Redesigning a nanobody against the toxin CcdB

The target was CcdB from Acetobacteraceae, a member of a bacterial toxin family known for poisoning DNA gyrase.

Target sequence: MARLDVYPMPGKRRAGYVVDVQAELLSKLATRMVVPLIPASDAPPPISELNPIIEIQDVPHVFLTQALASIPVSELRKPICSIDTHHDSITRALDVLFVGF

Starting nanobody: QVQLQESGGGLVEAGGSLRLSCLGSGLISSLYFVGWFRQAPGKEREFVASIDPRIDLINYADSVKGRFTISRDNAKNTVYLQMSSLKPEDTAVYYCAGFSIFEGTVWGQGTQVTVSS

A model of the two together, with the target as the first chain:
């Protein structure tokens, strides 16, 4: 389990994923902070730098930063990939959420 | 768990108006966004309008800006799409949709809008 690992959406699934954005230092907590990835076809237009577009298995997804949530670790199954290559855009999106400009 | 149900579709002449309603079975204010998509026969579903019911953040597709207005009434647990200056190109099945982290994207069953020329 690593930061920026991508997991299937928890529960009875629809299309989409969640991205683990929690620091590795906090890996012993019973919950993880996650951001959903929604297929772009199912989402409103992305909001500027808040919602970077990330391709998962060749399908564009919206990184829906404003839907940041805490979920139990038990809801996270096996990761399907990592999006560490998107580190800069994700960090910027989180900065927009928490700090603003 | 939220379920969405559309109503208000029908047949209307070009230039006319319709108001669509999207009624939630659970609190729509708990959804991250609520919006409208549409699908014409043989075409992919496309975004029309959305509102974040918590802060009234609103987006419109360019094709409907100035003609359609999305709004909400939290007391009635309903999101509305007021459609004006309708064109034959607006003919489609209109779907209400919303998102939550635990349910993903939730879709209604759709309501048909037909604009005659």
């Amino acid at each position: 389990m690593a930061r920026l690992d991508v997991y299937p959406m928890p529960g009875k699934r629809r299309a989409g994923y969640v991205v683990d954005v929690q620091a590795e230092l906090l890996s012993k907590l019973a919950t993880r902070m996650v951001v959903p990835l929604i297929p772009a076809s199912d989402a409103p237009p992305p909001i500027s730098e808040l919602n970077p577009i990330i391709e998962i298995q060749d399908v564009p997804h919206v990184f829906l930063t404003q839907a940041l949530a805490s979920i139990p670790v038990s809801e996270l199954r096996k990761p399907i990939c990592s999006i560490d290559t998107h580190h800069d855009s994700i960090t910027r999106a989180l900065d927009v959420l928490f700090v603003g400009f | 768990q939220v379920q969405l149900q559309e109503s208000g579709g029908g047949l209307v002449e070009a230039g006319g108006s319709l108001r669509l309603s999207c009624l939630g079975s659970g609190l729509i204010s708990s959804l991250y966004f609520v919006g409208w998509f549409r699908q014409a026969p043989g075409k992919e579903r496309e975004f029309v309008a959305s509102i974040d019911p918590r802060i009234d953040l609103i987006n419109y597709a360019d094709s409907v800006k100035g003609r359609f207005t999305i709004s909400r009434d939290n007391a009635k647990n309903t999101v509305y799409l007021q459609m004006s200056s309708l064109k034959p190109e607006d003919t489609a099945v209109y779907y209400c949709a919303g998102f939550s982290i635990f349910e993903g994207t939730v879709w209604g069953q759709g309501t048909q809008v037909t604009v005659s020329s």

The site on CcdB combined a hydrophobic patch, including Met9, Pro36, Ile38 and Leu64, with a helix and loop running from Ser41 to Pro45. The target's Asp42 and Arg14 supplied charges.

Structures and outcomes alike were computed, so each verdict below reflects a model's reading of the interface rather than an experiment. Numbering is sequential along each chain, and residues belong to the nanobody unless assigned to the target.

1. Phe102Ile, in CDR3, was predicted to bind about as well as the starting design, which remained the current lead. The phenylalanine had rested against target Ile71, whereas isoleucine only grazed target Arg14. The ring's contact therefore appeared dispensable.

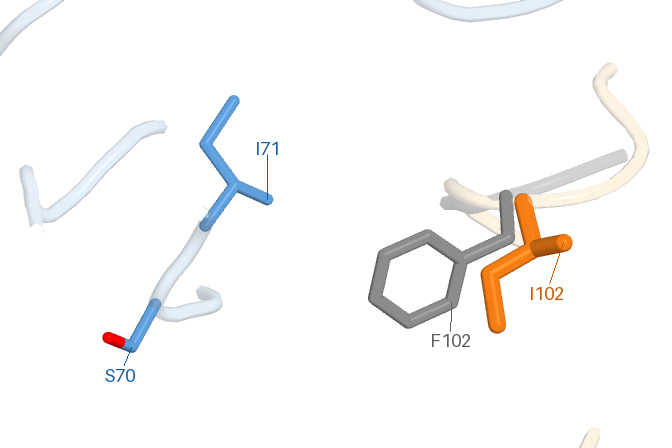
Phe102Ile with target Ser70 and Ile71, showing the old side chain in gray, the new one in orange and target residues in blue. The close-ups each come from a single predicted structure, whose polar contacts are dashed; the text goes by what most predictions agree on, which may be fewer bonds.

2. With Phe33His in CDR1 and Leu57Thr in CDR2, the modelled interface deteriorated. Phe33 had lain against target Ile38 and Pro44, and Leu57 against target Ile47, but the variant could not be placed reliably. Making hydrophobic contacts more polar was a plausible cause, though neither replacement could be blamed alone.

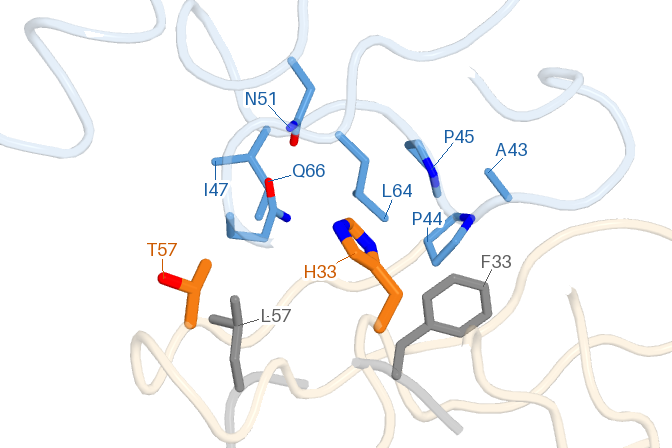
Phe33His and Leu57Thr with target Pro44, Ile47 and nearby residues.

3. Tyr32His, in CDR1, was predicted to stabilize the complex greatly, and the variant became the current lead. Tyrosine had touched target Gln66 and Ala67, while the smaller histidine kept only Ala67. Ile101 also lost target Pro36, and Phe102 lost target Ile71. These losses did not explain the gain.

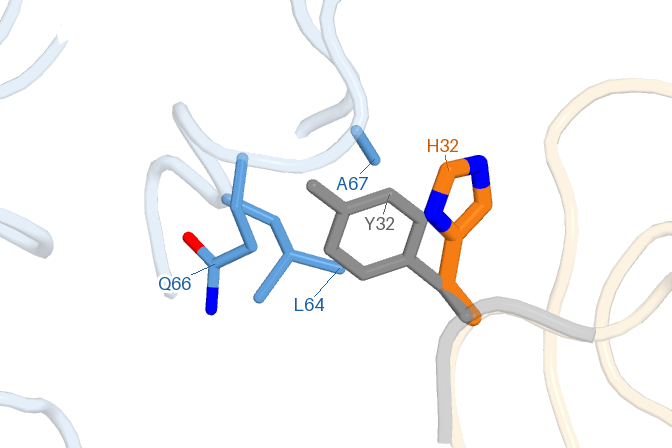
Tyr32His with target Leu64, Gln66 and Ala67.

4. Phe33Tyr with Glu103Asp, in CDR3, left predicted binding essentially unchanged, and neither was kept. Tyrosine preserved the ring's contact with target Pro44 and added a hydrogen bond to the backbone of target Asp42, without evident net benefit. Either acid at position 103 merely brushed target Arg14.

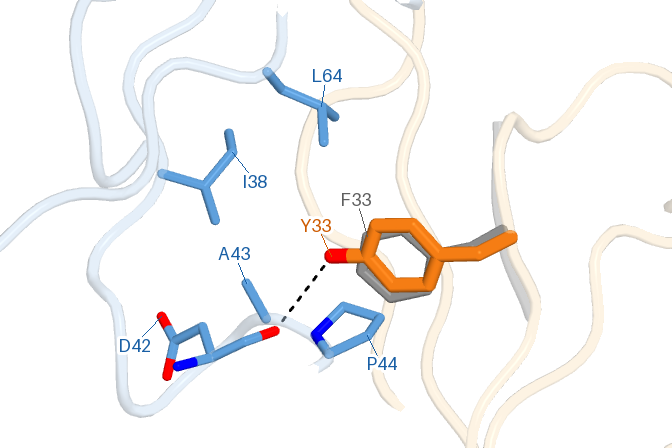
Phe33Tyr with target Ile38, Asp42, Ala43, Pro44 and Leu64.

5. The variant combining Phe33Leu and Glu103Val was predicted to bind much worse. Phe33 had met target Pro44 and Glu103 had skimmed target Arg14, but the new arrangement was too uncertain to interpret. Aromatic rings stack well on proline, so losing the ring may have mattered, although Val103 could also have contributed.

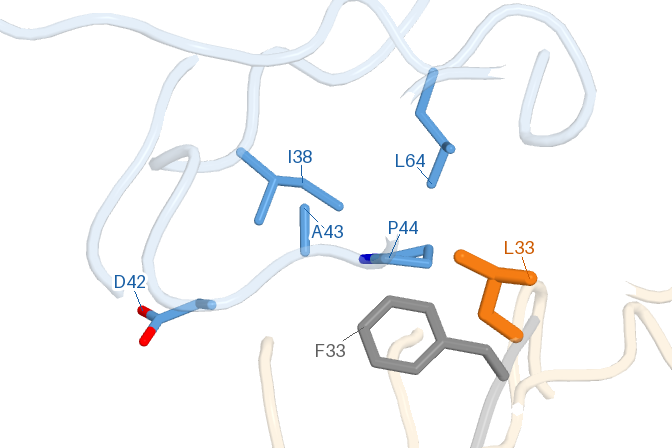
Phe33Leu with target Ile38, Asp42, Ala43, Pro44 and Leu64.

6. Asp56Gly, in CDR2, together with Phe102Met made no appreciable difference to the modelled interface, and the current lead stood. Position 56 had no stable target contact before or after. Methionine retained Phe102's backbone hydrogen bond to target Arg14, an interaction that needs no particular side chain. Meanwhile, Ile101 traded target Val18 for Pro36.

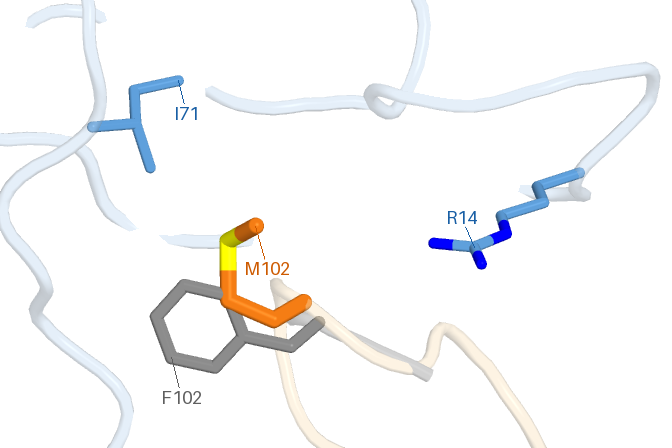
Phe102Met with target Arg14 and Ile71.

7. Ser50Asp in CDR2 and Phe99Met in CDR3 were together predicted to destabilize the complex severely. Ser50 had sat against target Pro44, and Phe99 had spanned target Met9, Pro36, Ile38 and Leu64. No dependable binding geometry emerged for the variant. A charge beside proline, the loss of a broad ring on the hydrophobic patch, or both could have been responsible.

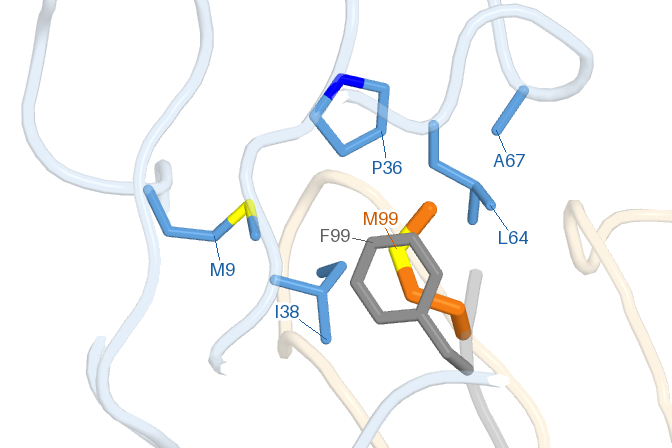
Phe99Met with target Met9, Pro36, Ile38, Leu64 and Ala67.

8. Glu103Asp alone left predicted binding about level and was not adopted. Both side chains made only glancing contact with target Arg14. Despite the opposite charges, there was no salt bridge for the shorter acid to lose.

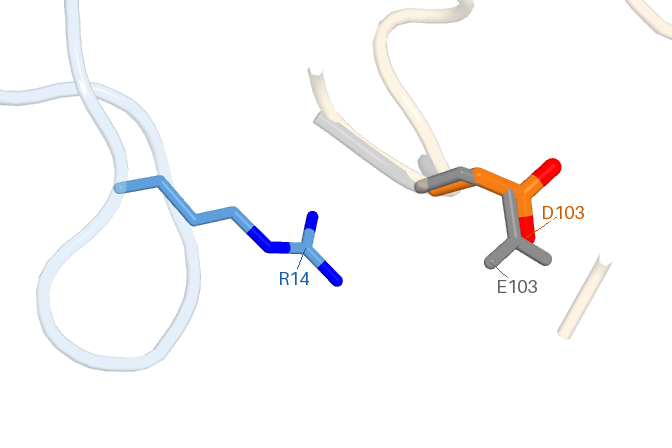
Glu103Asp with target Arg14.

9. Ser50Pro gave a variant predicted to bind worse. Proline lost serine's contact with target Pro44, although Phe33 gained target Leu64 and Ile58 reached target Pro44 and Ile47. Proline restricts the backbone and lacks an amide hydrogen, so it may have distorted the start of CDR2.

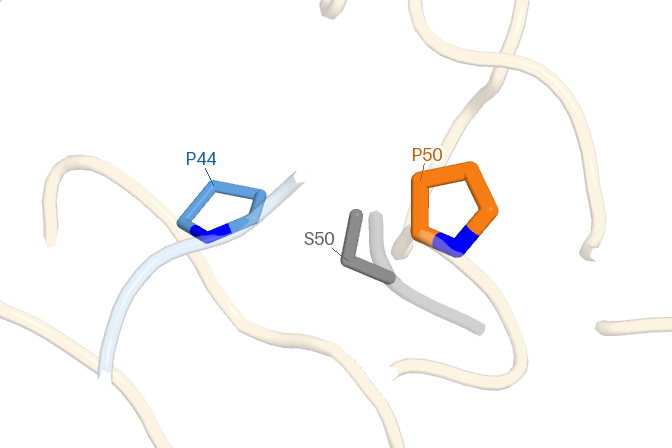
Ser50Pro with target Pro44.

10. With Ile58Thr, in CDR2, and Glu103Ser, the modelled interface improved, and both entered the current lead. Position 58 still had no persistent target contact, and serine, like glutamate, scarcely reached target Arg14. Framework Arg45, however, gained a hydrogen bond to the backbone of target Ser41. The benefit may have been indirect and could not be assigned to either replacement.

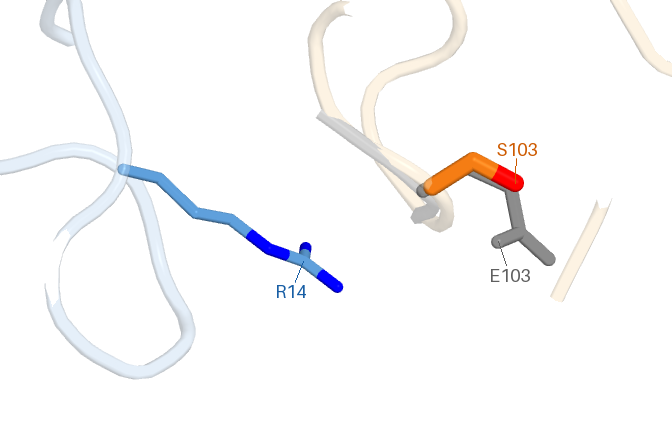
Glu103Ser with target Arg14.

11. Ser103Tyr was predicted to destabilize the complex. Tyrosine touched target Arg14 as lightly as serine had, so the contacts offered no explanation. Possibly the large ring was awkward to accommodate where it found no surface to cover.

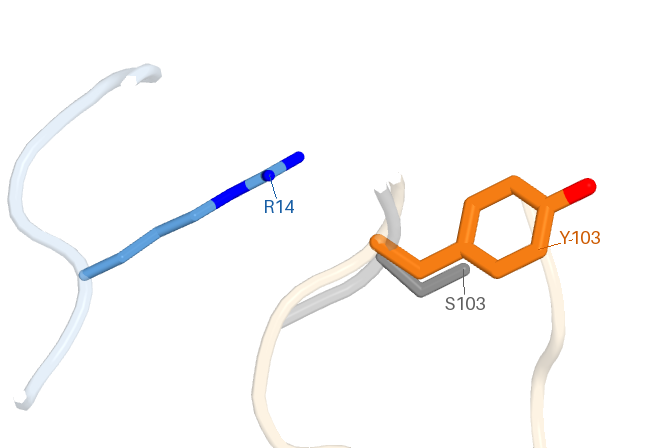
Ser103Tyr with target Arg14.

12. After Phe99His, the modelled interface deteriorated sharply. Phenylalanine had covered target Met9, Pro36, Ile38 and Leu64, whereas the histidine variant had no trustworthy placement. This replacement isolated position 99 and suggested that a smaller, polar ring was a poor match for the hydrophobic patch.

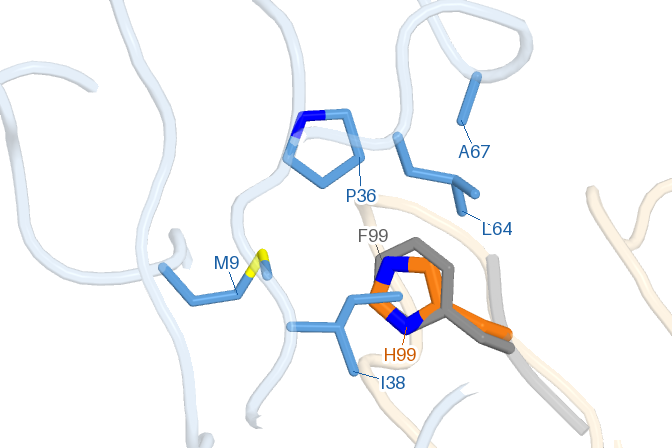
Phe99His with target Met9, Pro36, Ile38, Leu64 and Ala67.

13. Thr105Val, in CDR3, produced a variant predicted to bind better, which became the current lead. Threonine had hardly engaged target Ile38 and Asp42, while valine settled against both. Exchanging a hydroxyl for a methyl kept the branched shape and probably suited the nonpolar side chain of target Ile38.

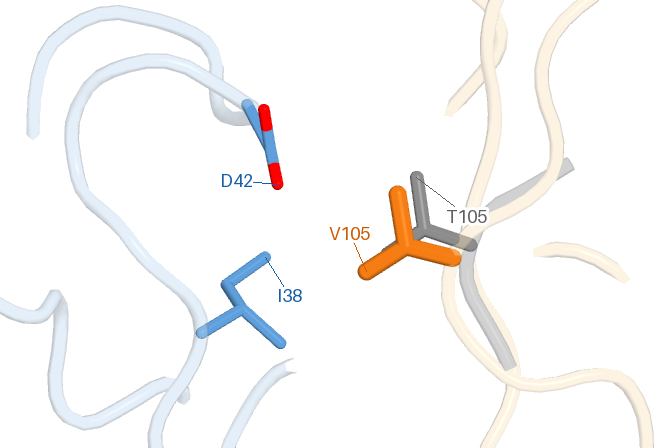
Thr105Val with target Ile38 and Asp42.

14. Predicted binding worsened with Ser103Asp. Contact with target Arg14 stayed marginal at this position, and framework Gln1 lost its hydrogen bond to that arginine. Since aspartate had earlier matched glutamate, the result hinted that a small, neutral residue suited position 103 better than either acid.

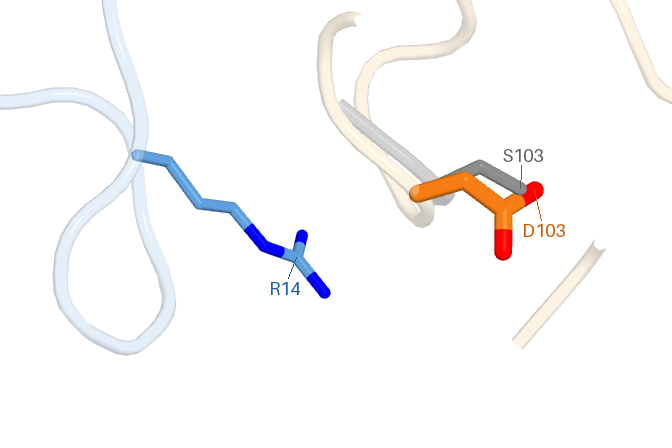
Ser103Asp with target Arg14.

15. Val105Tyr was predicted to destabilize the complex markedly. Tyrosine kept valine's contacts with target Ile38 and Asp42, reached target Pro39 and formed a hydrogen bond to the target's Asp42 backbone. However, the hydrogen bonds from Gln1 to target Arg14 and from Arg45 to target Ser41 disappeared. The extra bulk may have shifted the nanobody at the expense of contacts elsewhere.

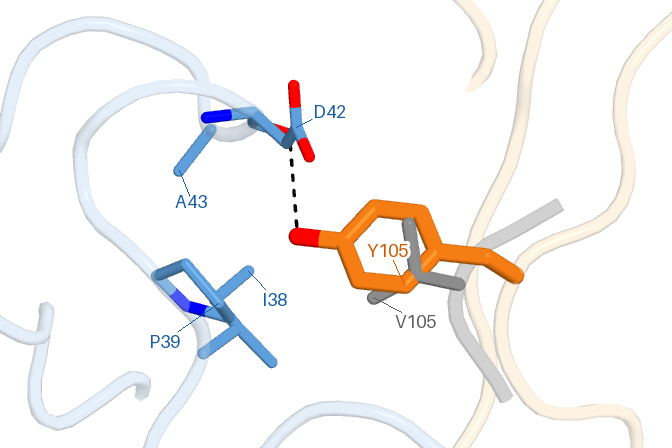
Val105Tyr with target Ile38, Pro39, Asp42 and Ala43.

16. With Ile101Phe and Val105Arg, both in CDR3, the nanobody was predicted to bind far worse. Ile101 had contacted target Ala69; phenylalanine added target Met9, Pro10, Val34 and Ile71, plus a backbone hydrogen bond to target Arg14. Arg105 formed a salt bridge with target Asp42 but gave up target Ile38, and Gln1 lost its bond to target Arg14. Bulk at position 105 was again a possible cause, though the replacements were not separated.

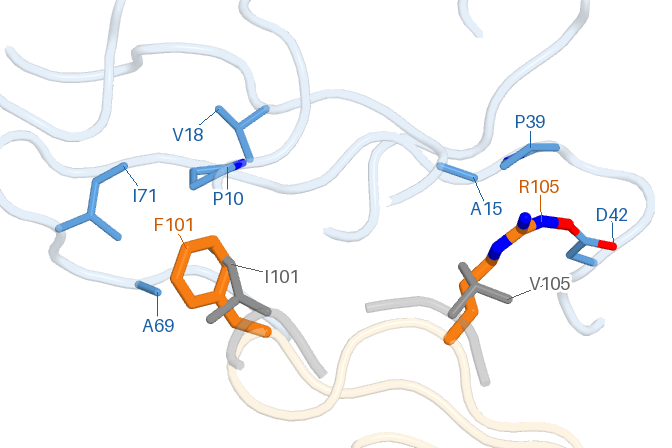
Ile101Phe and Val105Arg with target Pro10, Asp42, Ala69, Ile71 and nearby residues.

The best design was variant 13, carrying Tyr32His, Ile58Thr, Glu103Ser and Thr105Val. It was predicted to bind far better than the starting nanobody, with moderate confidence in its modelled interface.

Final sequence: QVQLQESGGGLVEAGGSLRLSCLGSGLISSLHFVGWFRQAPGKEREFVASIDPRIDLTNYADSVKGRFTISRDNAKNTVYLQMSSLKPEDTAVYYCAGFSIFSGVVWGQGTQVTVSS

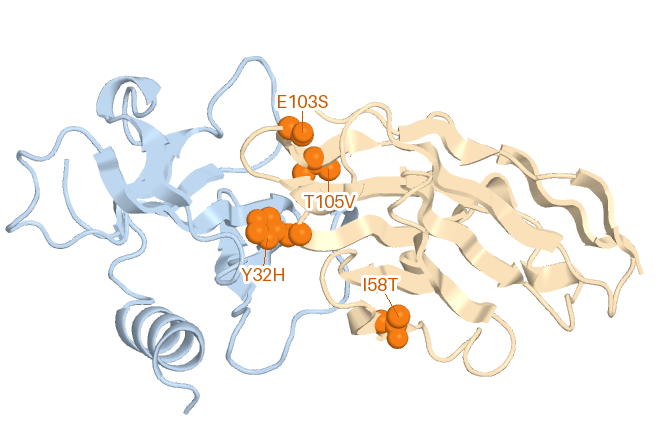
The final complex, with CcdB in pale blue, the nanobody in pale orange and side chains that differ from the start as orange spheres.

Overall, the predictions favored a hydrophobic ring, Phe99, on the target's Met9, Pro36, Ile38 and Leu64, and a compact nonpolar Val105 against target Ile38 and Asp42. Beside target Pro44, they favored serine at position 50 and, on the evidence of paired replacements only, phenylalanine or tyrosine at 33. Histidine was strongly preferred to tyrosine at 32, and serine fared best at 103, while position 102 tolerated other hydrophobic side chains.

Framework residues, which were never varied, carried much of the remaining interface. Phe37, Phe47 and Trp107 lined the target's stretch from Asp42 to Pro45, Arg45 engaged target Ser41 and Asp42, and Gln1 bonded to target Arg14. The predictions disfavored a polar ring at 99, proline at 50, aspartate or tyrosine at 103 and large side chains at 105, even when those large side chains made new contacts.